Researcher: A histidine sits on a helix of our target, a DUF1904 domain-containing protein from Williamsoniiplasma, with acidic residues close by. The sequence, possibly just one domain, is: MPTITISGIERKRMEDLYQEIDHISEMVNVHPTKLIFLFANDEVFSIEKTIYIQVEWKQRTDKEEIFAKYLKEFFKDDGDTVSVFFTDVNDKLFVNGRRMK

The starting binder is an antibody Fv: VH: EVQLQESGPSLVKPSQTLSLTCSVTGDSITDGFWSWIRKFPGNKLEYMGYIVYLDRTRYHPSLKSRISITRDTSKNQYYLQLNSVTTEDTATYYCASYSGAVWGAGTTVTVSS VL: DIVLTQSPATLSVTPGDSVSLSCRASQSVLLSVHWYQQKSHESPRLLIKYASDLESGIPSRFSGSGSGTDFTLSINSVETEDFGMYFCQQRFVFPYTFGGGTKLEIK

Computed backbone of the complex, before any changes:
């Protein structure tokens, strides 16, 4: 299950992004029920107002650039910098006690 | 091969409700994303809305007060309902997959007294 | 709503010519532009996804390019079957919108 954690935005903006879940699903080729969005509800301390985004998924190298660019454009008016970090998850994901592969 | 086919009336009177059916063959609609799109006289296309998993819908803001998109997975059909039509709703109505990869043949609906 | 402006409105060509059709968005839509063909009495047919990704089954003489606000559909060596309407569509944010179309016709 791809997980998208976003820091440095207002809750309303996370809600706005979630309304686009069907487009995101098509873009990254992931069924909408597999996408998890985490609103970090935190403050980001940086000289430039930074929106920090962590994407945890099974490697989708061919989708990283398009998704990172999408997120930058979506949040372009919410901060000075939109940083997106992709983390490849391994086969150690368990859901309801079963290993996912 | 996935196929979509629209059905419904070709003539609707002003103030009535337009009801169309899209029948889908070759795949189940349960996990799919399904759209209604219309083409006005003069080649203007409008993306009316779509329905997806768990009956989630999204509607064009200009239609939000009068549109309803529903589905019946047991019949493998999804539906358009457009209330309070006027002559400005005269168009060819298409059902299509969300991505635009598959379209129905289209059905022309005229709104007239 | 994001407005897509297609130009020219009509393009008259001889089979074998190479052509380019323009689509300009009122604001950035990144790569989220699809291109469709619609021949007389037919449904739209998806040609290009995300500015440049050729849809399965579409001839390689079709190609797409652009990003941001300016997009181009190119047809290398137009064939007689290519005459019809061409529409661009943005899918960056809902409501998804279409351009007004370009008619490709025989000279």
């Amino acid at each position: 299950m791809p997980t998208i954690t976003i820091s440095g935005i207002e809750r309303k903006r996370m809600e706005d992004l979630y309304q686009e879940i069907d487009h995101i699903s098509e873009m990254v080729n992931v069924h909408p029920t597999k996408l998890i969005f985490l609103f970090a509800n935190d403050e980001v301390f940086s000289i430039e107002k930074t929106i920090y985004i962590q994407v945890e998924w099974k490697q989708r190298t061919d989708k990283e650039e398009i998704f990172a660019k999408y997120l930058k454009e979506f949040f372009k008016d919410d901060g000075d910098t939109v940083s997106v970090f992709f983390t490849d998850v391994n086969d150690k994901l368990f859901v309801n006690g079963r290993r996912m592969k | 091969e996935v196929q979509l086919q629209e059905s419904g009336p070709s003539l609707v009177k002003p103030s009535q409700t337009l009801s169309l059916t899209c029948s889908v063959t070759g795949d189940s609609i349960t996990d799919g994303f399904w759209s209604w799109i219309r083409k006005f006289p003069g080649n203007k296309l409008e993306y009316m809305g779509y329905i997806v998993y768990l009956d989630r819908t999204r509607y064009h803001p200009s239609l939000k007060s009068r549109i309803s998109i529903t589905r019946d997975t047991s019949k493998n059909q999804y539906y358009l309902q457009l209330n309070s039509v006027t002559t400005e709703d005269t168009a060819t109505y298409y059902c299509a997959s969300y991505s635009g990869a598959v379209w129905g043949a289209g059905t022309t609906v005229t709104v007239s007294s | 709503d994001i407005v897509l402006t297609q130009s020219p409105a009509t393009l008259s060509v001889t089979p074998g010519d190479s052509v380019s059709l323009s689509c300009r968005a009122s604001q950035s839509v990144l790569l989220s532009v699809h291109w469709y063909q619609q021949k007389s009495h037919e449904s739209p047919r998806l040609l290009i996804k995300y500015a440049s990704d050729l849809e399965s089954g579409i001839p390689s003489r079709f190609s797409g390019s652009g990003s941001g606000t300016d997009f181009t559909l190119s047809i290398n060596s137009v064939e007689t079957e290519d005459f019809g309407m061409y529409f661009c569509q943005q899918r960056f944010v809902f409501p998804y919108t279409f351009g007004g179309g370009t008619k490709l016709e025989i000279k």

Modeller: That histidine is His23. Numbering runs sequentially along each chain; residues marked heavy or light are the antibody's, and the rest are the target's. Every structure and binding effect here is predicted, not measured. The starting Fv, our working design for now, has no reliable modelled pose.

Researcher: What does light Leu30Tyr/Arg91Ser do in the first round?

Modeller: Predicted affinity is higher, and this becomes the working design. A pose emerges in which light Tyr30, in CDR-L1, lies against target Ile66, Lys69, Tyr70 and Glu73. Light Ser91, in CDR-L3, hydrogen-bonds to His23 through both backbone and side chain. A broad ring and a small polar group plausibly suit these spots, though their contributions cannot be separated.

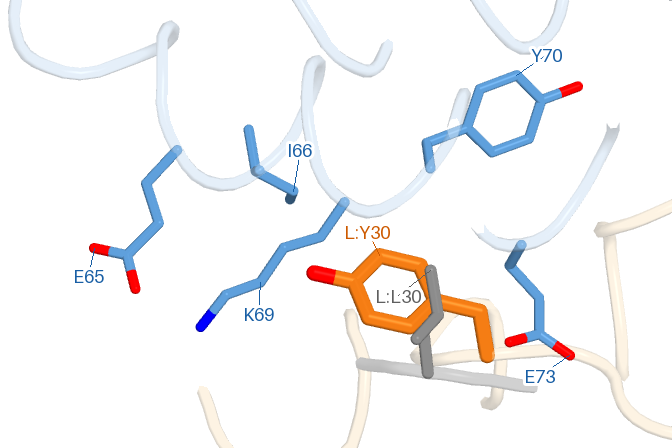
Light Leu30Tyr, with the old side chain gray, the new one orange, and target Glu65, Ile66, Lys69, Tyr70 and Glu73 blue. Here and below, any dashes link polar atoms that lie close in one sampled model; only those that persist from model to model count as bonds in the text.

Researcher: And heavy Arg58Asn/light Ser28Arg?

Modeller: The pair is inferior by the score and is dropped. Heavy Arg58, in CDR-H2, hydrogen-bonds to Gln19 and forms a salt bridge with Glu20; the shorter asparagine holds neither. Light Arg28 trades serine's hydrogen bond to Glu73 for a salt bridge with Asp77, but approaches the like-charged Lys76. Light Tyr30 also loses Tyr70, and light Ser91 a bond to His23. Either replacement could be responsible.

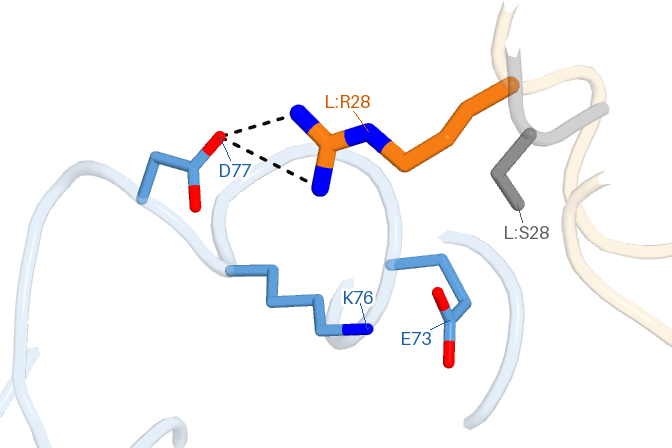
Light Ser28Arg with target Glu73, Lys76 and Asp77.

Researcher: What about light Leu31Ile?

Modeller: Predicted affinity is much higher, so it joins the working design. Leucine at this CDR-L1 position makes no lasting contact, whereas isoleucine rests against target Ile66. Branching nearer the backbone probably puts hydrophobic surface where Ile66 can meet it, although that alone hardly explains so large a gain.

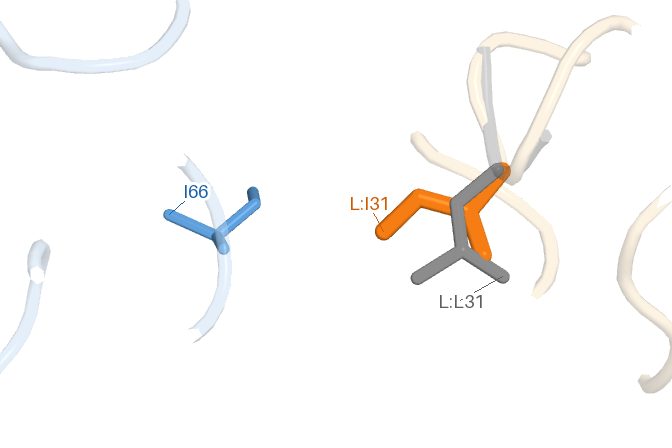
Light Leu31Ile with target Ile66.

Researcher: How does light Tyr30Phe fare?

Modeller: It is predicted to be tolerated, with little change, and tyrosine stays. Phenylalanine gives up a hydrogen bond to the Ile66 backbone but still covers Ile66, Lys69, Tyr70 and Glu73. The ring seems to matter more than the hydroxyl.

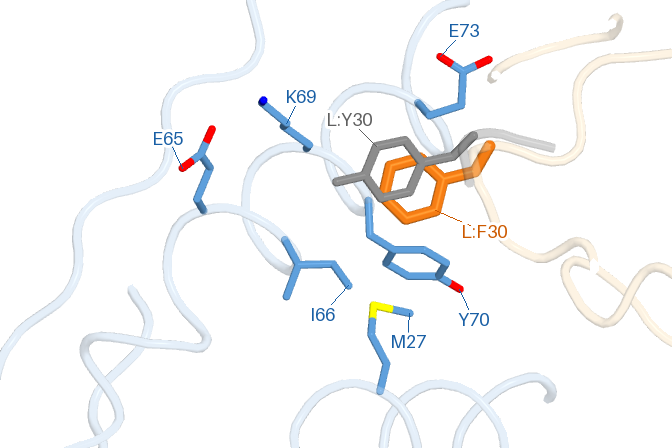
Light Tyr30Phe with target Met27, Glu65, Ile66, Lys69, Tyr70 and Glu73.

Researcher: Next is heavy Ser99His/light Ile31Trp.

Modeller: That is predicted to be severely damaging, and we discard it. Beforehand, heavy Ser99 in CDR-H3 grazes Glu26 and light Ile31 meets Ile66; afterwards there is no dependable pose. Both side chains grow, so crowding is plausible, but neither can be singled out.

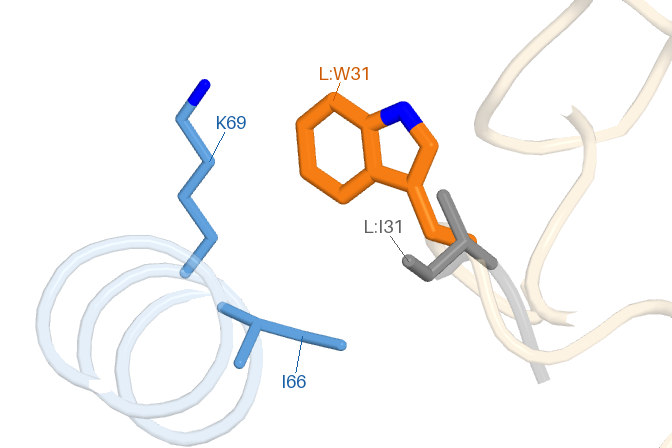
Light Ile31Trp with target Ile66 and Lys69.

Researcher: What happens with heavy Arg56Glu?

Modeller: Predicted affinity is lower, so arginine remains. Its salt bridge from CDR-H2 to target Asp22 disappears, and glutamate finds no stable partner. Heavy Tyr53 also loses its hydrogen bond to the Thr33 backbone. An acid presumably fits poorly beside another acid.

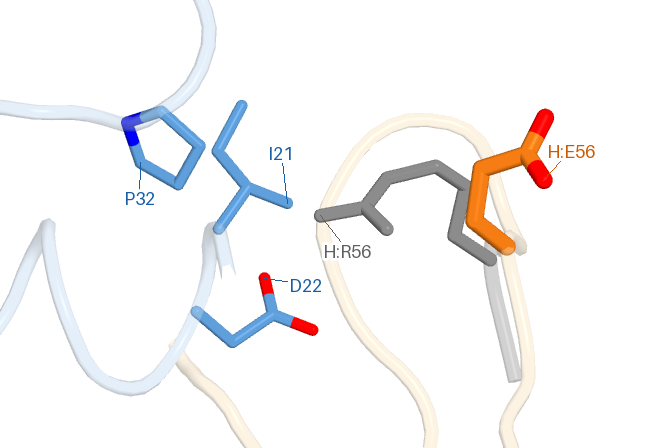
Heavy Arg56Glu with target Ile21, Asp22 and Pro32.

Researcher: And heavy Tyr98Arg?

Modeller: It is inferior by the score and is not kept. The CDR-H3 tyrosine lies against Asp22 and Glu26 and hydrogen-bonds to the His23 backbone. Arginine still touches Asp22 and forms a salt bridge with Glu26, but the backbone bond goes, as do heavy Tyr53's contact with Pro32 and bond to Thr33. Opposite charge apparently cannot make up for the tyrosine's fit.

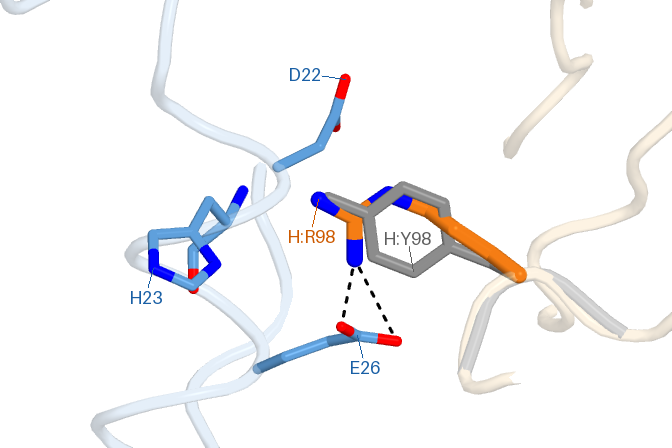
Heavy Tyr98Arg with target Asp22, His23 and Glu26.

Researcher: How about heavy Tyr53Thr/light Phe92His?

Modeller: Predicted affinity is far lower, and the working design stands. Heavy Tyr53, in CDR-H2, spans the target's His31, Pro32 and Thr33, bonding to the Thr33 backbone; threonine reaches only His31. Light Phe92, in CDR-L3, covers Tyr70, Glu73 and Phe74; the smaller, more polar histidine keeps only Tyr70. Lost packing at either site, or both, is the likely cost.

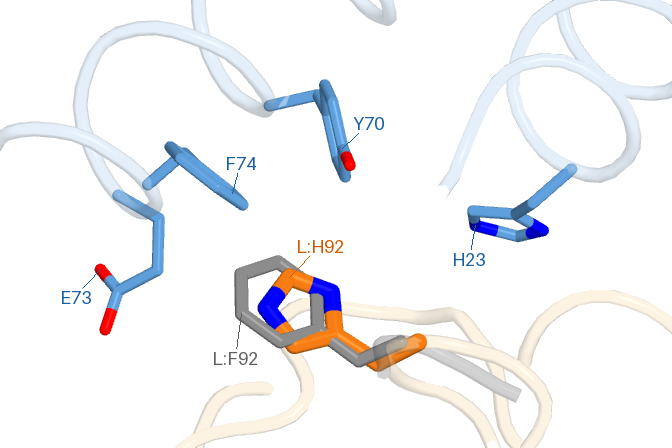
Light Phe92His with target His23, Tyr70, Glu73 and Phe74.

Researcher: What comes of heavy Tyr50Gly/Tyr53Ser?

Modeller: This is strongly inferior by the score, so both tyrosines stay. Heavy Tyr50, also in CDR-H2, presses against Asp22 and hydrogen-bonds to it, and glycine offers nothing in its place. Heavy Ser53 bonds to Asp22 and retains Pro32, but loses His31 and Thr33. Heavy Tyr98 loses Glu26, and both it and light Ser91 lose a bond to His23, suggesting that removing these rings unsettles the wider interface.

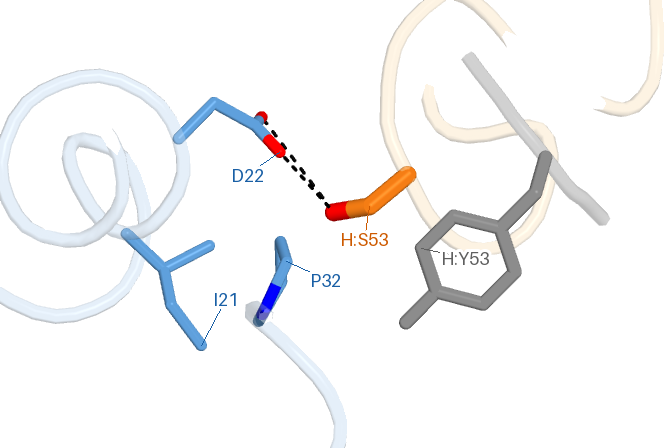
Heavy Tyr53Ser with target Ile21, Asp22 and Pro32, the old binder laid onto the new pose.

Researcher: What of heavy Phe33Ser/light Val93Leu?

Modeller: The pair is predicted to be advantageous and enters the working design. In CDR-L3, light Leu93 settles against Glu20, which the shorter valine only brushes. In CDR-H1, heavy Ser33 gives up phenylalanine's packing on Asp22 and Pro32, and heavy Tyr53 loses its Thr33 hydrogen bond. Leucine's reach may help, but the contacts do not clearly explain the gain or assign the credit.

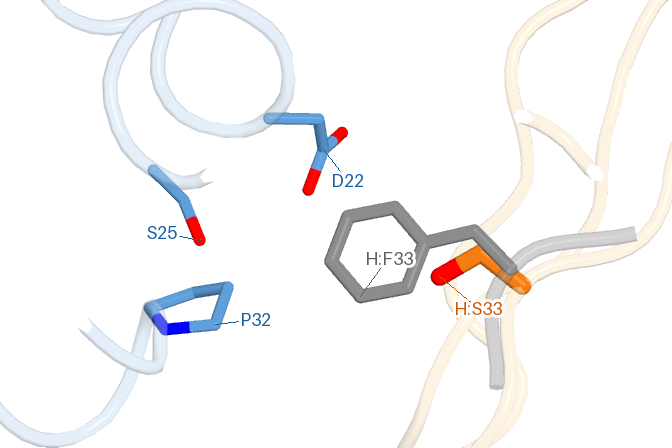
Heavy Phe33Ser with target Asp22, Ser25 and Pro32.

Researcher: And light Ser91Arg/Phe92Leu?

Modeller: Predicted affinity is much lower, and neither is retained. Light Arg91 keeps the backbone bond to His23 and adds a salt bridge with Glu26, but lacks serine's side-chain bond. Light Leu92 holds Tyr70 while losing Glu73 and Phe74. Light Tyr50 gains Ile66, and light Tyr30 loses Tyr70. Both replacements of light Phe92 shrink its footprint, hinting that its ring matters, though neither comes alone.

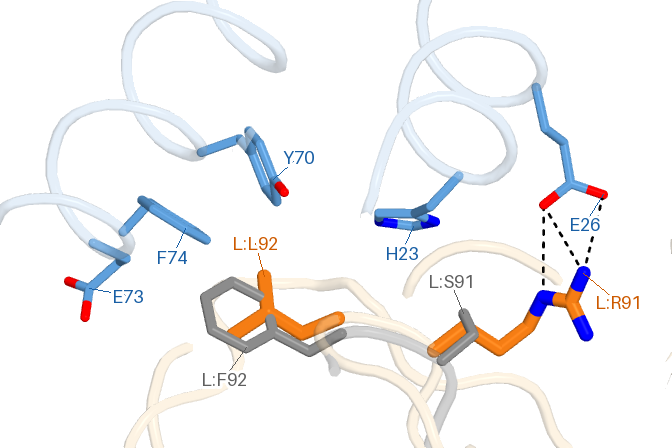
Light Ser91Arg/Phe92Leu with target His23, Glu26, Tyr70, Glu73 and Phe74.

Researcher: How does light Tyr50Asn/Tyr96Arg turn out?

Modeller: It is predicted to be damaging and is set aside. Light Tyr50, in CDR-L2, lies across His23, Glu26 and Met27 and hydrogen-bonds to Glu26; asparagine sustains none of this. Light Arg96, in CDR-L3, exchanges faint contact with Glu20 and His23 for a salt bridge with Glu26, while light Ser91 loses a bond to His23. The new charge pair seemingly fails to offset those losses.

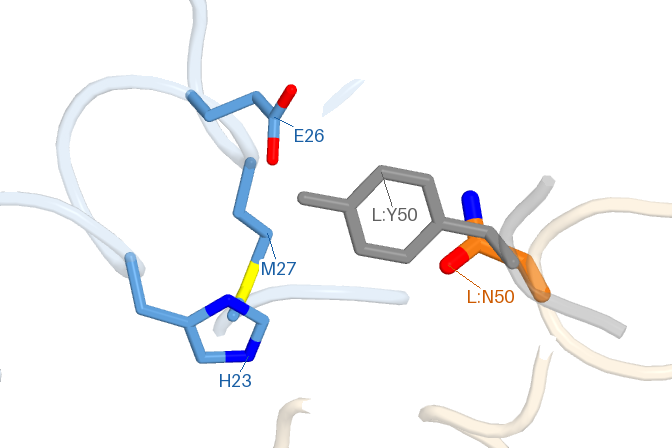
Light Tyr50Asn with target His23, Glu26 and Met27.

Researcher: What does light Tyr96Phe do?

Modeller: By the score it is greatly inferior, so tyrosine stays. Tyrosine only skims Glu20 and His23, and phenylalanine still skims Glu20. That small difference does not explain the drop.

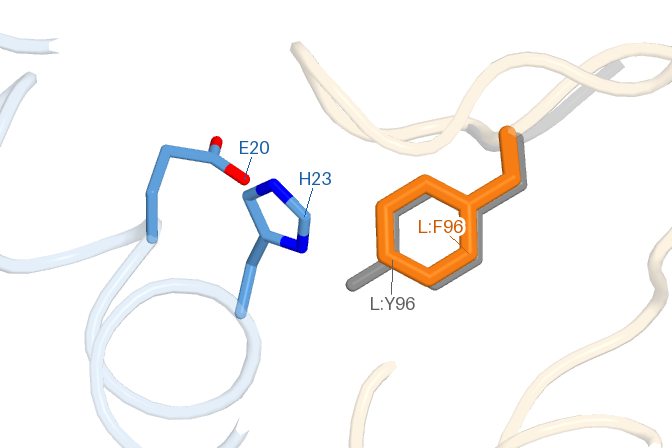
Light Tyr96Phe with target Glu20 and His23.

Researcher: And heavy Tyr53Phe?

Modeller: Predicted affinity is essentially unchanged, and the working design keeps tyrosine. At this stage the tyrosine rests on target His31 and Thr33; phenylalanine does too, and adds Pro32. Alongside the threonine and serine rounds, this suggests that the loop wants a ring, with the hydroxyl optional.

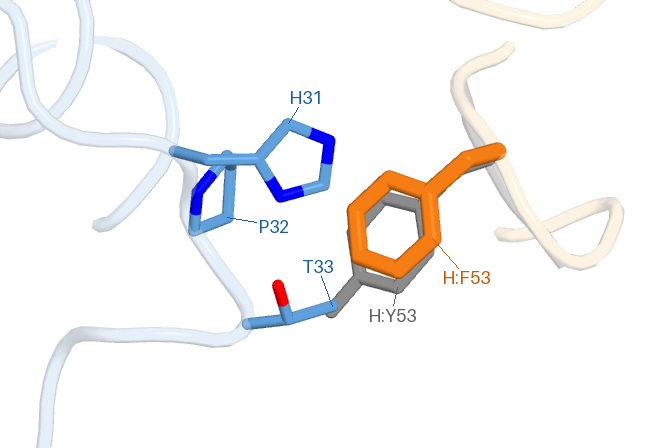
Heavy Tyr53Phe with target His31, Pro32 and Thr33.

Researcher: What about light Ser28Gly/Ser32Arg?

Modeller: The pair is predicted to be very damaging and is rejected. In CDR-L1, light Ser28 touches and hydrogen-bonds to Glu73, and light Ser32 bonds to His23. With both replaced, no reliable pose remains. Glycine may loosen the loop, or arginine may crowd His23.

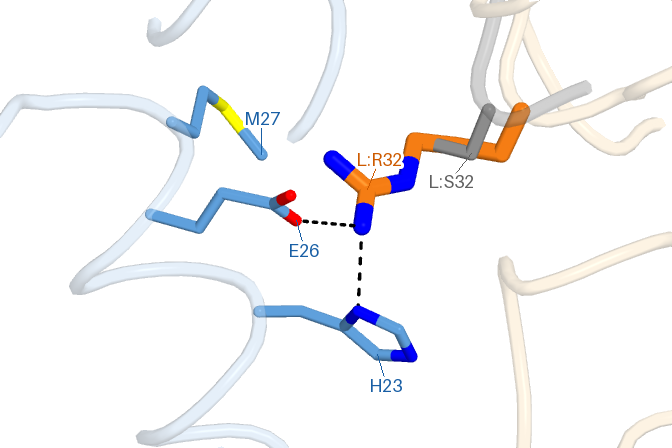
Light Ser32Arg with target His23, Glu26 and Met27.

Researcher: How does light Leu93His fare?

Modeller: Predicted affinity is lower, so leucine remains. Histidine leaves Glu20 for Phe74, and light Tyr30 gains a hydrogen bond to the Ile66 backbone. Those contacts apparently do not repay the loss of leucine's fit against Glu20.

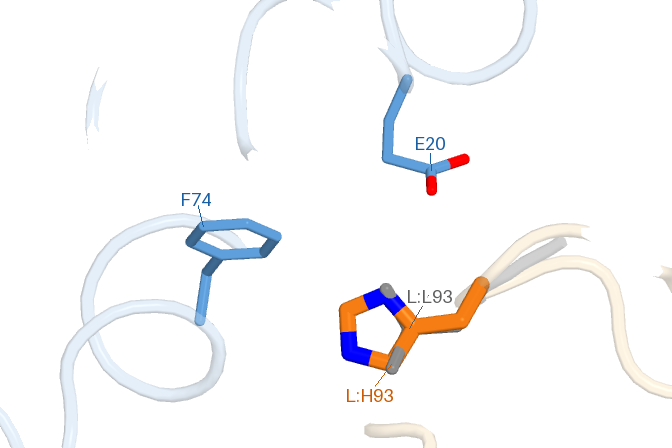
Light Leu93His with target Glu20 and Phe74.

Researcher: Which design is best overall?

Modeller: The one carrying heavy Phe33Ser and light Leu30Tyr/Leu31Ile/Arg91Ser/Val93Leu. Its predicted affinity is far higher than at the start, and its interface is modelled with confidence: VH: EVQLQESGPSLVKPSQTLSLTCSVTGDSITDGSWSWIRKFPGNKLEYMGYIVYLDRTRYHPSLKSRISITRDTSKNQYYLQLNSVTTEDTATYYCASYSGAVWGAGTTVTVSS VL: DIVLTQSPATLSVTPGDSVSLSCRASQSVYISVHWYQQKSHESPRLLIKYASDLESGIPSRFSGSGSGTDFTLSINSVETEDFGMYFCQQSFLFPYTFGGGTKLEIK

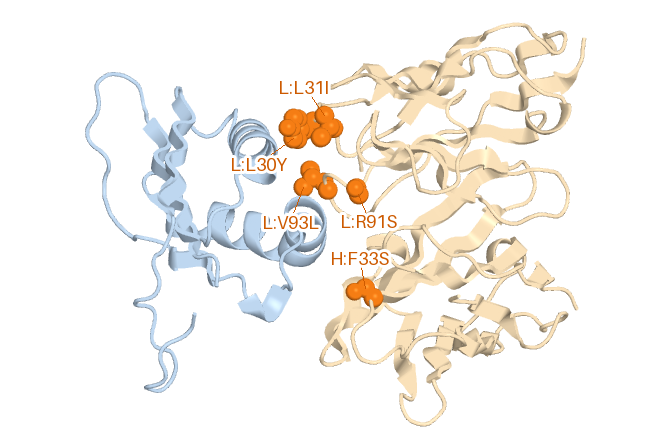
The final complex, target pale blue and binder pale orange, with side chains that differ from the start as orange spheres.

Researcher: So what does this target want from a binder?

Modeller: Around His23, the predictions favor small hydrogen-bonding side chains, light Ser32 and Ser91, with tyrosines along the same helix: heavy Tyr50 at Asp22, heavy Tyr98 at Asp22 and Glu26, and light Tyr50 at Glu26 and Met27. They favor heavy Arg56 and Arg58 facing Asp22 and Glu20, and light Leu93 against Glu20.

On the helix from Ile66 to Phe74, they favor rings at light 30 and 92, isoleucine at light 31 and serine at light 28. Heavy 53 appears to need a ring against the His31 to Thr33 loop. Some of these preferences rest on paired replacements and are less certain.

The predictions argue against an acid at heavy 56, added bulk at light 31 or 32, and trading well-seated side chains for arginine, since every new salt bridge to Glu26 comes in an inferior design. Phenylalanine can stand in for tyrosine at light 30 and heavy 53, but at light 96 the predictions strongly favor keeping tyrosine.